Mutating a minibinder against a trafficking protein particle complex subunit

The target is a trafficking protein particle complex subunit from Mesangiospermae.

Target sequence: MIVCVAVVGHQNNPLYLQSFTEADDALKLHHIVHCSLDVIDERVNNPKRSAPTLNETFLGLLYPTENYKVYGYLTNTKVKFIMVTTDLDVKDADARNFFRKFHAAYVDAVSNPFHVPGKKIASRSFGSRVSTIVKSFGAGTTV

Starting binder sequence: SNSSSKAERERLIAEHARYFAPMMKGWGDHEMVRDFYEIEKEELSPETFAKYIKKIEEVMRELN

Folding the sequences together gives this model.
Amino acid sequence: MIVCVAVVGHQNNPLYLQSFTEADDALKLHHIVHCSLDVIDERVNNPKRSAPTLNETFLGLLYPTENYKVYGYLTNTKVKFIMVTTDLDVKDADARNFFRKFHAAYVDAVSNPFHVPGKKIASRSFGSRVSTIVKSFGAGTTV
Amino acid sequence: SNSSSKAERERLIAEHARYFAPMMKGWGDHEMVRDFYEIEKEELSPETFAKYIKKIEEVMRELN
């Protein structure tokens, strides 16, 4: 079950953050998301490990914990997507499929002429589309 | 338990604030800071948000 998703700008400024858990747990999930930014930045900015394989790419598992797996994705514009799940048996193919759908939703939201580049995503249709993608995750369907 | 959950929550507030205070200072963009507060305000309870913002401001004063 996906419990938190985020879109983060290249200055590590949050552009979108939504948790799918009880309010008492939201701060913990936000902290996990923000700690993941350091992991992404180290991979991107360390020339010994992050040399030019990073384009629009699935970063895989970023931050394994006892209760969560954290997955990352970096766009070619250096916008970061983060997904936190309580499903410890998530396969890379499922996480990749999530990010493919999430990226499509993001592109549609930022292609709106009223959207200001680099600013928070205020689109309610984006929020609804993200919720649909999140709810379908781990349903065990191939469709 | 509830008491250790509250203590953990206060610890997380402090750790989260220490992470973001220097980043917010480096942003220098009032709109980025406002957007961050608006995003967190929608996600957190009013009590948790108020404590978090207070702690960020405390940490930022200590950085000067």

All structures and outcomes here are computed, so each verdict comes from a model rather than an experiment.

Mutant 1. What do p.Tyr19Lys and p.Phe20Val do in the binder's first helix? Prediction: affinity is much higher. Tyr19 hydrogen-bonds to target Asp38 and the His34 backbone, whereas Lys19 lies along target His31, His34 and Cys35 and forms a salt bridge with Asp38. Val20 keeps the phenylalanine's contact with His34. The charge pair plausibly helps, though neither mutation is tested alone. This mutant becomes the parent sequence.

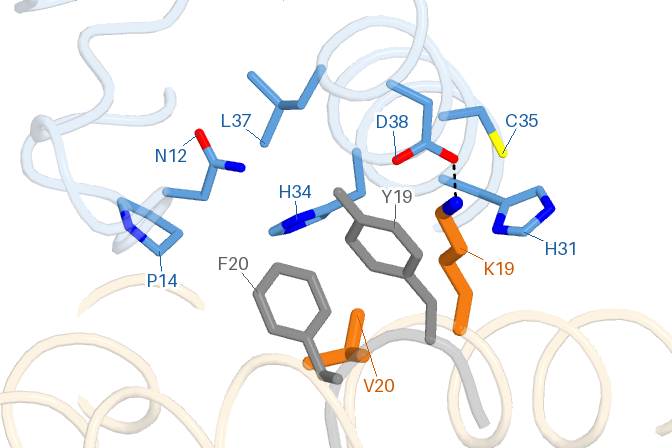
Mutations p.Tyr19Lys and p.Phe20Val near target His31, His34, Cys35 and Asp38, with old side chains gray, new ones orange and target residues blue. These views use one predicted model apiece and draw its polar contacts as dashes; some don't hold up in repeat predictions, and the text doesn't count them.

Mutant 2. How do p.His16Tyr and p.Gly26Glu fare in the same helix? Prediction: binding is reduced. Tyr16 reaches target Lys28 but gives up the histidine's contact with His34 and hydrogen bond to His31. Binder Leu12 also loses target Leu27, and Lys19 loses Cys35. Position 26 has no lasting contact either way, but its mutation may still contribute. Neither is kept.

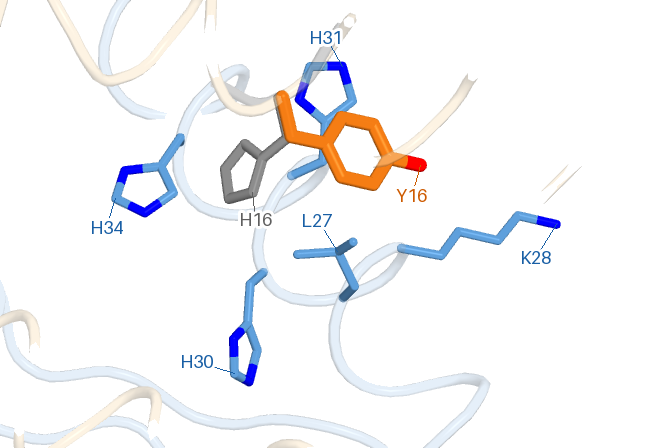
Mutation p.His16Tyr beside target Leu27, Lys28, His31 and His34.

Mutant 3. What follows from p.Asp35Thr and p.Glu43Ile in the second helix? Prediction: affinity is much lower. Glu43 hydrogen-bonds to target Gln18, Ser19 and His30, while nonpolar Ile43 only rests against Leu17 and His30. Thr35 loses the aspartate's hydrogen bond to the target Lys120 backbone, and the salt bridge to Lys120 shifts from binder Glu38 to Glu42. The missing hydrogen bonds are a likely cause.

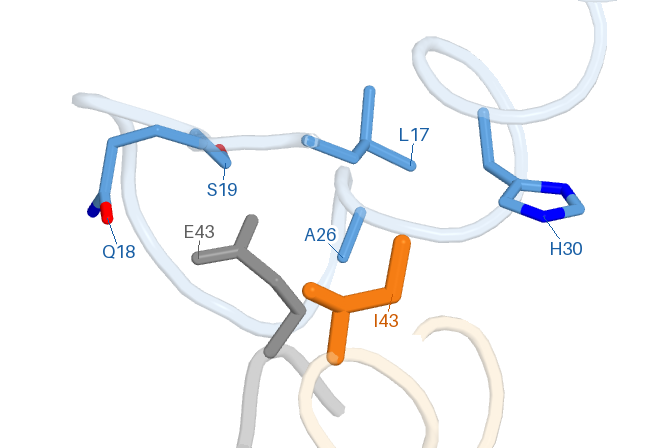
Mutation p.Glu43Ile with target Leu17, Gln18, Ser19 and His30.

Mutant 4. What happens with p.Arg9Ala and p.Lys19Leu in the first helix? Prediction: binding is essentially unchanged. Ala9 drops the salt bridge to target Asp24, and Leu19 drops the one to Asp38 while still covering His31, His34 and Cys35. This suggests that the hydrocarbon stretch of Lys19 matters more than its charge. The parent sequence stays.

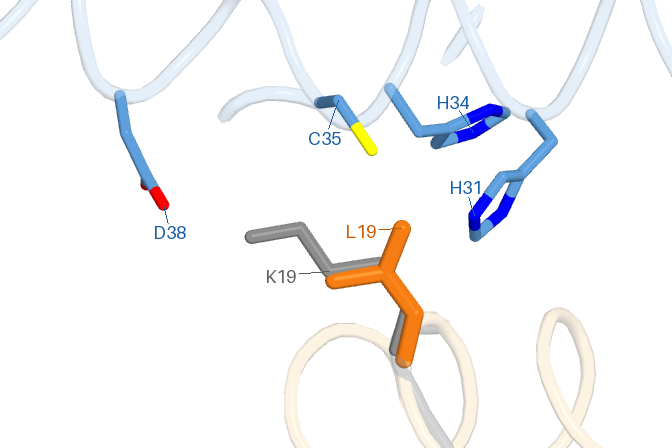
Mutation p.Lys19Leu against target His31, His34, Cys35 and Asp38.

Mutant 5. What if the second helix carries p.Asp35Tyr and p.Glu43Ile? Prediction: binding is greatly reduced. The model cannot place this binder reliably, so its contacts are unknown. As in mutant 3, two hydrogen-bonding acids are removed together, which may loosen the helix at both target Lys120 and Ser19.

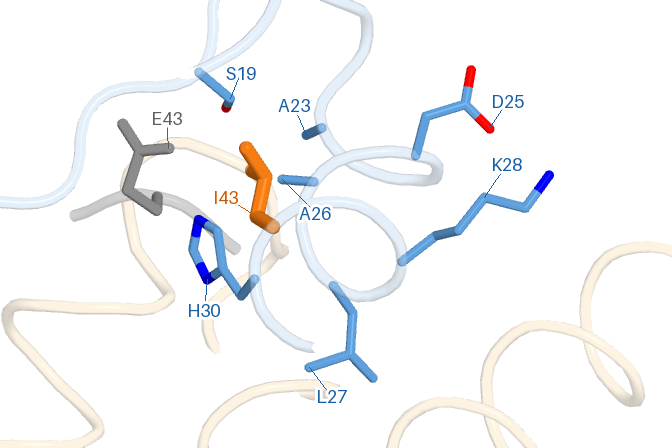
Mutation p.Glu43Ile, overlaid on the parent pose, near target Ser19, Ala26 and His30.

Mutant 6. How does the first helix respond to p.Leu12Trp and p.Ile13Tyr? Prediction: affinity is far lower. In the parent sequence, Leu12 touches target Leu27, Lys28 and His31, and Ile13 touches Leu27. No dependable arrangement emerges for the mutant, perhaps because two large rings crowd the target helix.

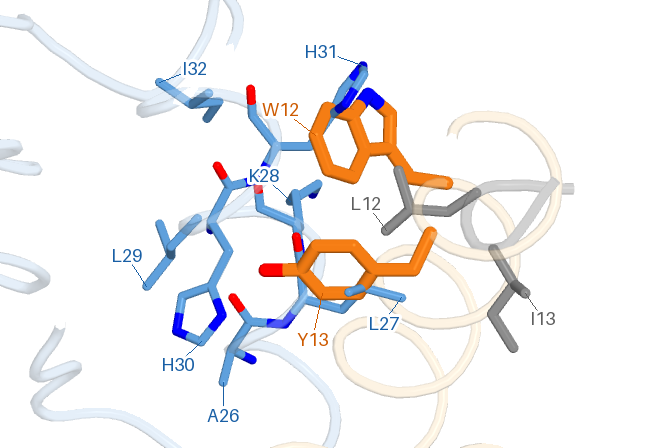
Mutations p.Leu12Trp and p.Ile13Tyr, overlaid on the parent pose, by target Leu27, Lys28 and His31.

Mutant 7. What comes of p.Leu12Ile in the first helix and p.Glu43Gln in the second? Prediction: affinity is about the same. Ile12 retains target Leu27 and Lys28 but not His31. Gln43 makes fewer contacts than glutamate, yet still hydrogen-bonds to target Gln18 and the Ser19 backbone, so a negative charge seems dispensable here. Neither mutation is carried forward.

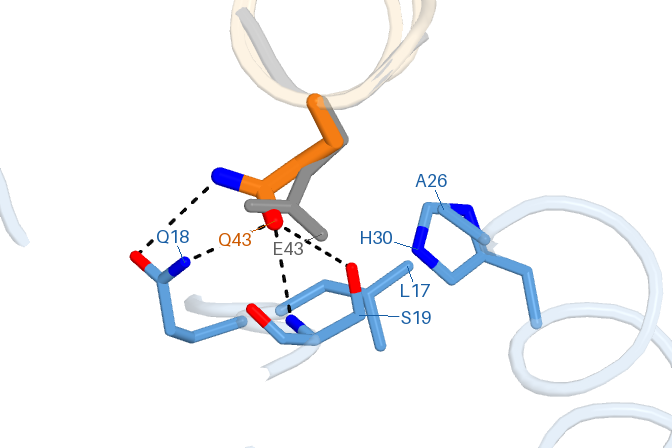
Mutation p.Glu43Gln facing target Gln18, Ser19 and His30.

Mutant 8. What is the effect of p.Glu40Ser with p.Glu43Gln, a helical turn apart? Prediction: binding is roughly unchanged. The short Ser40 loses the hydrogen bond to target His30, which binder Leu44 now touches. Gln43 bonds to target Gln18 and Ser19. The bond from position 40 appears optional, and the parent sequence stands.

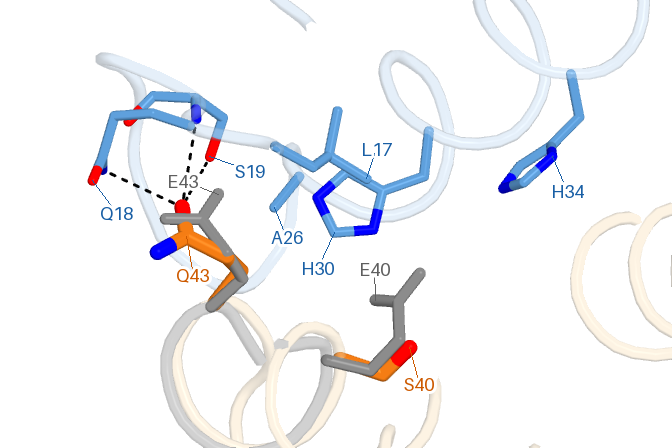
Mutations p.Glu40Ser and p.Glu43Gln around target Gln18, Ser19 and His30.

Mutant 9. How do p.Glu40Leu and p.Glu43Asn compare at those positions? Prediction: affinity is lower than for the parent sequence. Leu40 only grazes target His30, without the glutamate's hydrogen bond. Asn43 bonds to the backbone of target Leu17 and Ser19 but loses Gln18 and the hydrogen bond to His30. Asparagine, one carbon shorter than glutamate, may lack the reach.

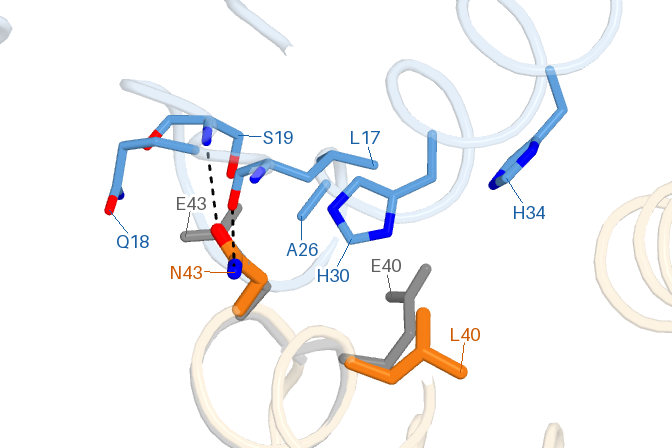
Mutations p.Glu40Leu and p.Glu43Asn near target Leu17, Ser19 and His30.

Mutant 10. What do p.Asp35Gln and p.Ile39Leu do in the second helix? Prediction: binding is sharply reduced. In the parent sequence, Asp35 bonds to the target Lys120 backbone, and Ile39 nestles among Pro14, Leu15, Leu17 and Lys120. The mutant's placement is uncertain, but extra length at 35 or altered branching at 39 could spoil that fit.

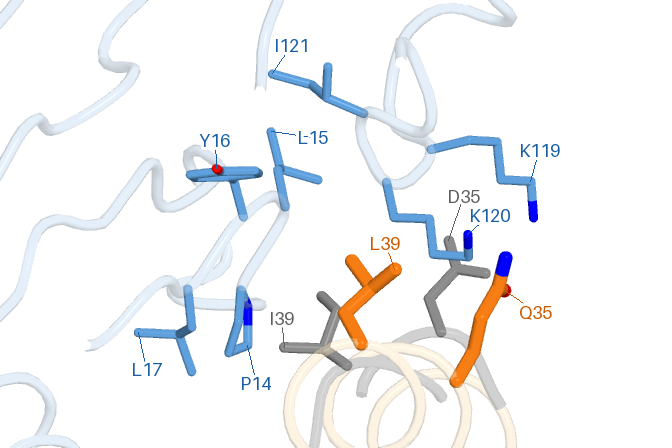
Mutations p.Asp35Gln and p.Ile39Leu, overlaid on the parent pose, with target Pro14, Leu17 and Lys120.

Mutant 11. What about p.Glu15Met in the first helix and p.Leu44Glu in the loop after the second? Prediction: affinity is much lower. Glu15 ordinarily touches target His31, and Leu44 covers Ala26 and Leu27. Burying a charge against that nonpolar pair would probably be costly, although the modelled complex is too uncertain to show it.

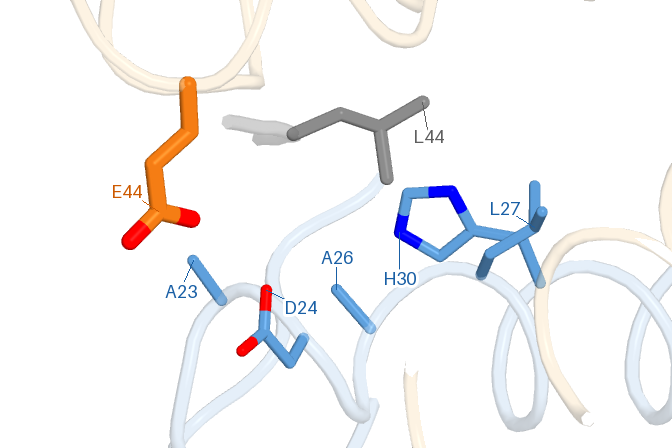
Mutation p.Leu44Glu, overlaid on the parent pose, beside target Ala26 and Leu27.

Mutant 12. What results from p.Ser4Met in the binder's opening loop and p.His30Glu in its second helix? Prediction: binding is improved. Ser4 has no stable partner, and Met4 merely brushes target Lys28. Binder position 30 makes no steady contact before or after, so the contacts do not explain the gain. Both mutations join the parent sequence.

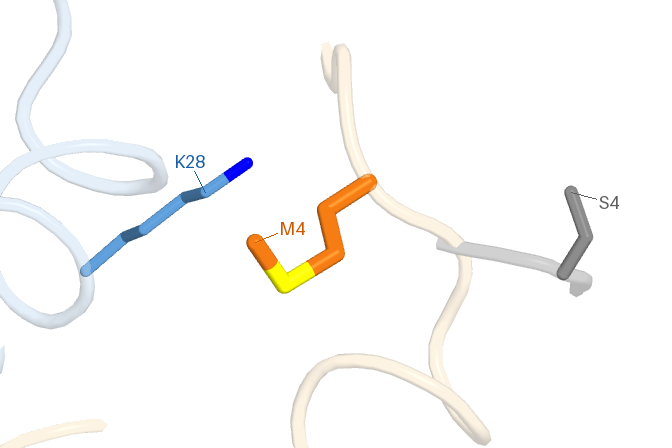
Mutation p.Ser4Met near target Lys28, with the old binder overlaid on the new pose.

Mutant 13. How do p.Asp29Leu, in the loop before the second helix, and p.Glu43Lys fare? Prediction: affinity is far lower. Asp29 has no regular target partner, while Glu43 hydrogen-bonds to target Ser19 and His30. Lysine's charged amine cannot accept hydrogen bonds, a possible cause, but there is no trustworthy pose and the loop change may also matter.

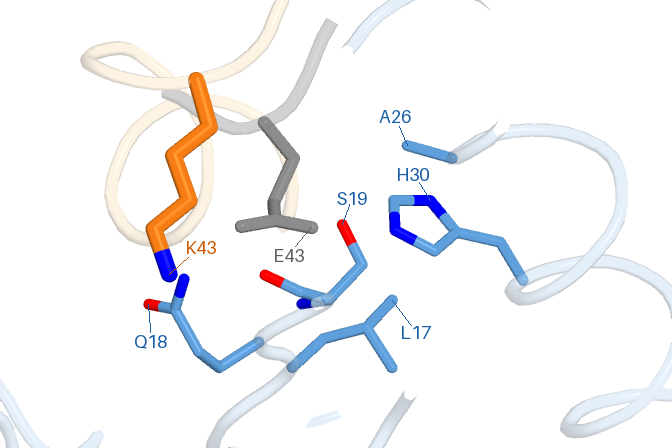
Mutation p.Glu43Lys, overlaid on the parent pose, by target Gln18, Ser19 and His30.

Mutant 14. What happens with p.Met32Ile in the second helix and p.Leu44His just beyond it? Prediction: binding is strongly reduced. Ile32 keeps target Asn13 but loses Gln11, and His44 keeps Leu27 but loses Ala26. Binder Glu43 also sits less closely against target Ser19. A shorter side chain at 32 and a more polar one at 44 may each cover the surface less well.

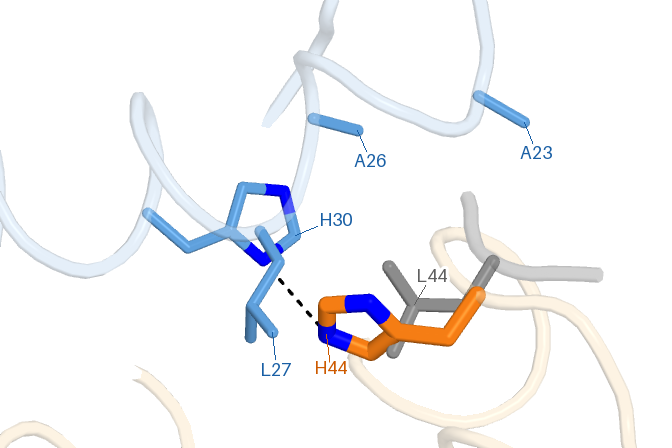
Mutation p.Leu44His next to target Ala26, Leu27 and His30.

Mutant 15. What does pairing p.Glu40Leu with p.Glu43Gln do? Prediction: affinity is little changed. Leu40 again only skims target His30, while Gln43 bonds to Gln18 and the Ser19 backbone. The contrast with mutant 9 points to asparagine as the liability there, although the parent sequence has changed in between. Neither mutation is adopted.

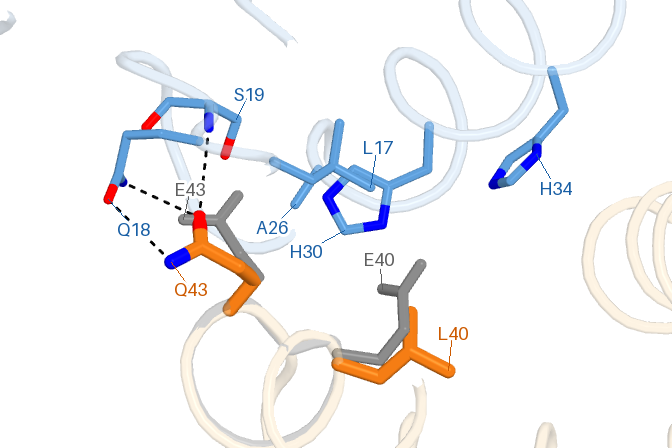
Mutations p.Glu40Leu and p.Glu43Gln with target Gln18, Ser19 and His30.

Mutant 16. What follows from the loop mutations p.Met4Asp and p.Asp29Trp? Prediction: binding is greatly reduced. Met4 has only a glancing contact with target Lys28, Asp29 has no steady one, and the mutant cannot be positioned reliably, so contacts explain little. Mutant 13 also lacks Asp29, which might support the binder's own turn between helices.

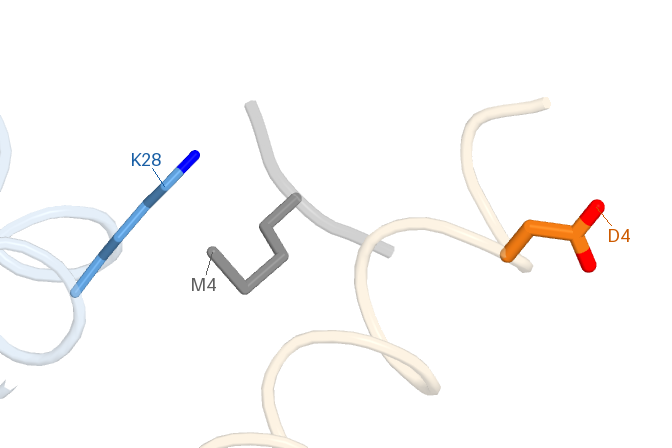
Mutation p.Met4Asp, overlaid on the parent pose, near target Lys28.

Mutant 17. What comes of p.Val20Ile in the first helix with p.Glu43Lys in the second? Prediction: affinity is much lower. Ile20 touches target His34 just as valine does. Lys43 bonds to target Gln18 but loses Leu17 and the hydrogen bonds to Ser19 and His30, making it the likelier cause.

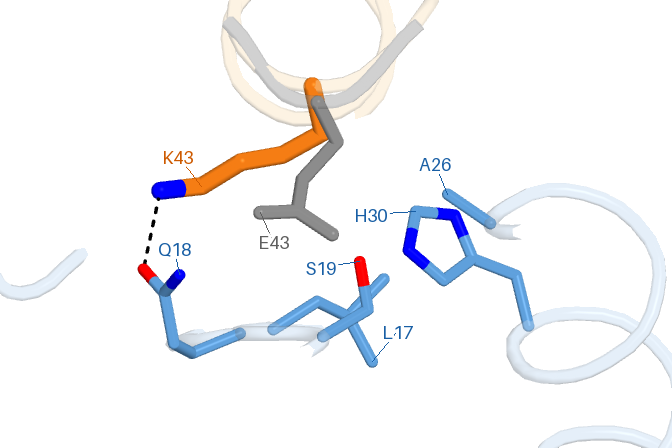
Mutation p.Glu43Lys among target Leu17, Gln18, Ser19 and His30.

Mutant 18. How do p.His16Tyr in the first helix and p.Glu40Gln in the second fare? Prediction: affinity is higher. Tyr16 lies against target Leu27, Lys28 and His31, giving up His34 and the hydrogen bond to His31, while Gln40 preserves the bond to target His30. Binder Met23 now meets target His34, and Leu12 loses its target contacts. Tyr16 makes the same contacts in mutant 2, where predicted binding is reduced, so the accompanying changes probably matter. Both mutations are kept.

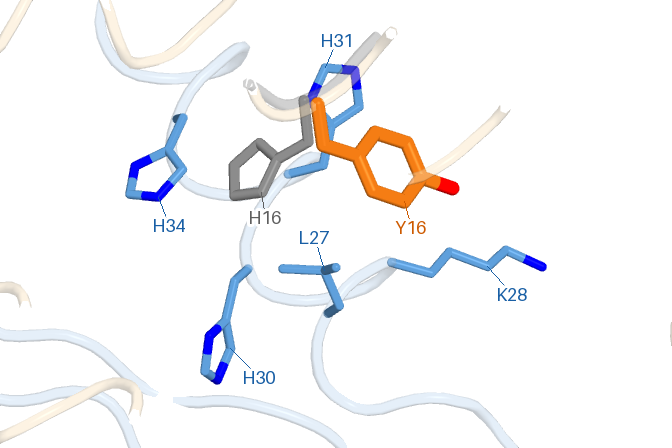
Mutation p.His16Tyr against target Leu27, Lys28 and His31.

Mutant 18 is the best design overall, with far higher predicted affinity than the start. It carries p.Ser4Met, p.His16Tyr, p.Tyr19Lys, p.Phe20Val, p.His30Glu and p.Glu40Gln.

Final binder sequence: SNSMSKAERERLIAEYARKVAPMMKGWGDEEMVRDFYEIQKEELSPETFAKYIKKIEEVMRELN

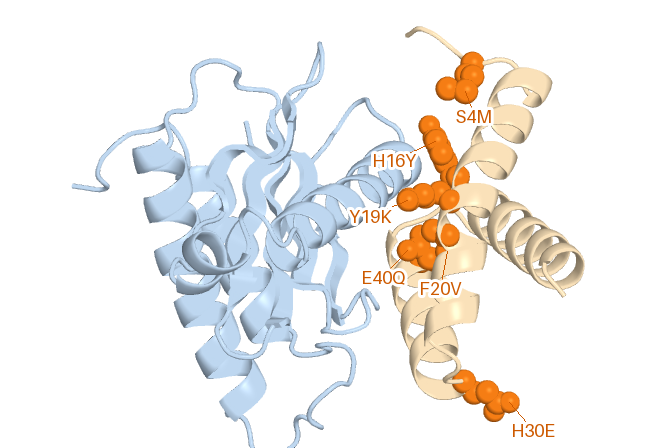
The final complex, with the target pale blue, the binder pale orange and side chains that differ from the start as orange spheres.

The predictions favor a first helix that covers the target from Leu27 to Asp38 using Tyr16, Lys19, Val20 and Met23. Leucine appears to serve at 19 too, and tyrosine at 16 is favored only in the final combination. Binder Trp27, Met32, Phe36 and Ile39 supply largely nonpolar bulk along target Gln11 to Leu17, while the acids Glu31, Asp35 and Glu38 meet target Lys119 and Lys120. Position 43 does best with a long hydrogen-bond acceptor, glutamate or glutamine, and 44 with nonpolar leucine, whereas 40 is permissive.

The predictions disfavor lysine, isoleucine or asparagine at binder position 43, glutamate or histidine at 44, large rings at 12 and 13 together, and the tested replacements of Asp29, Met32, Asp35 and Ile39. Because every mutant pairs two changes, these single-position preferences remain inferences.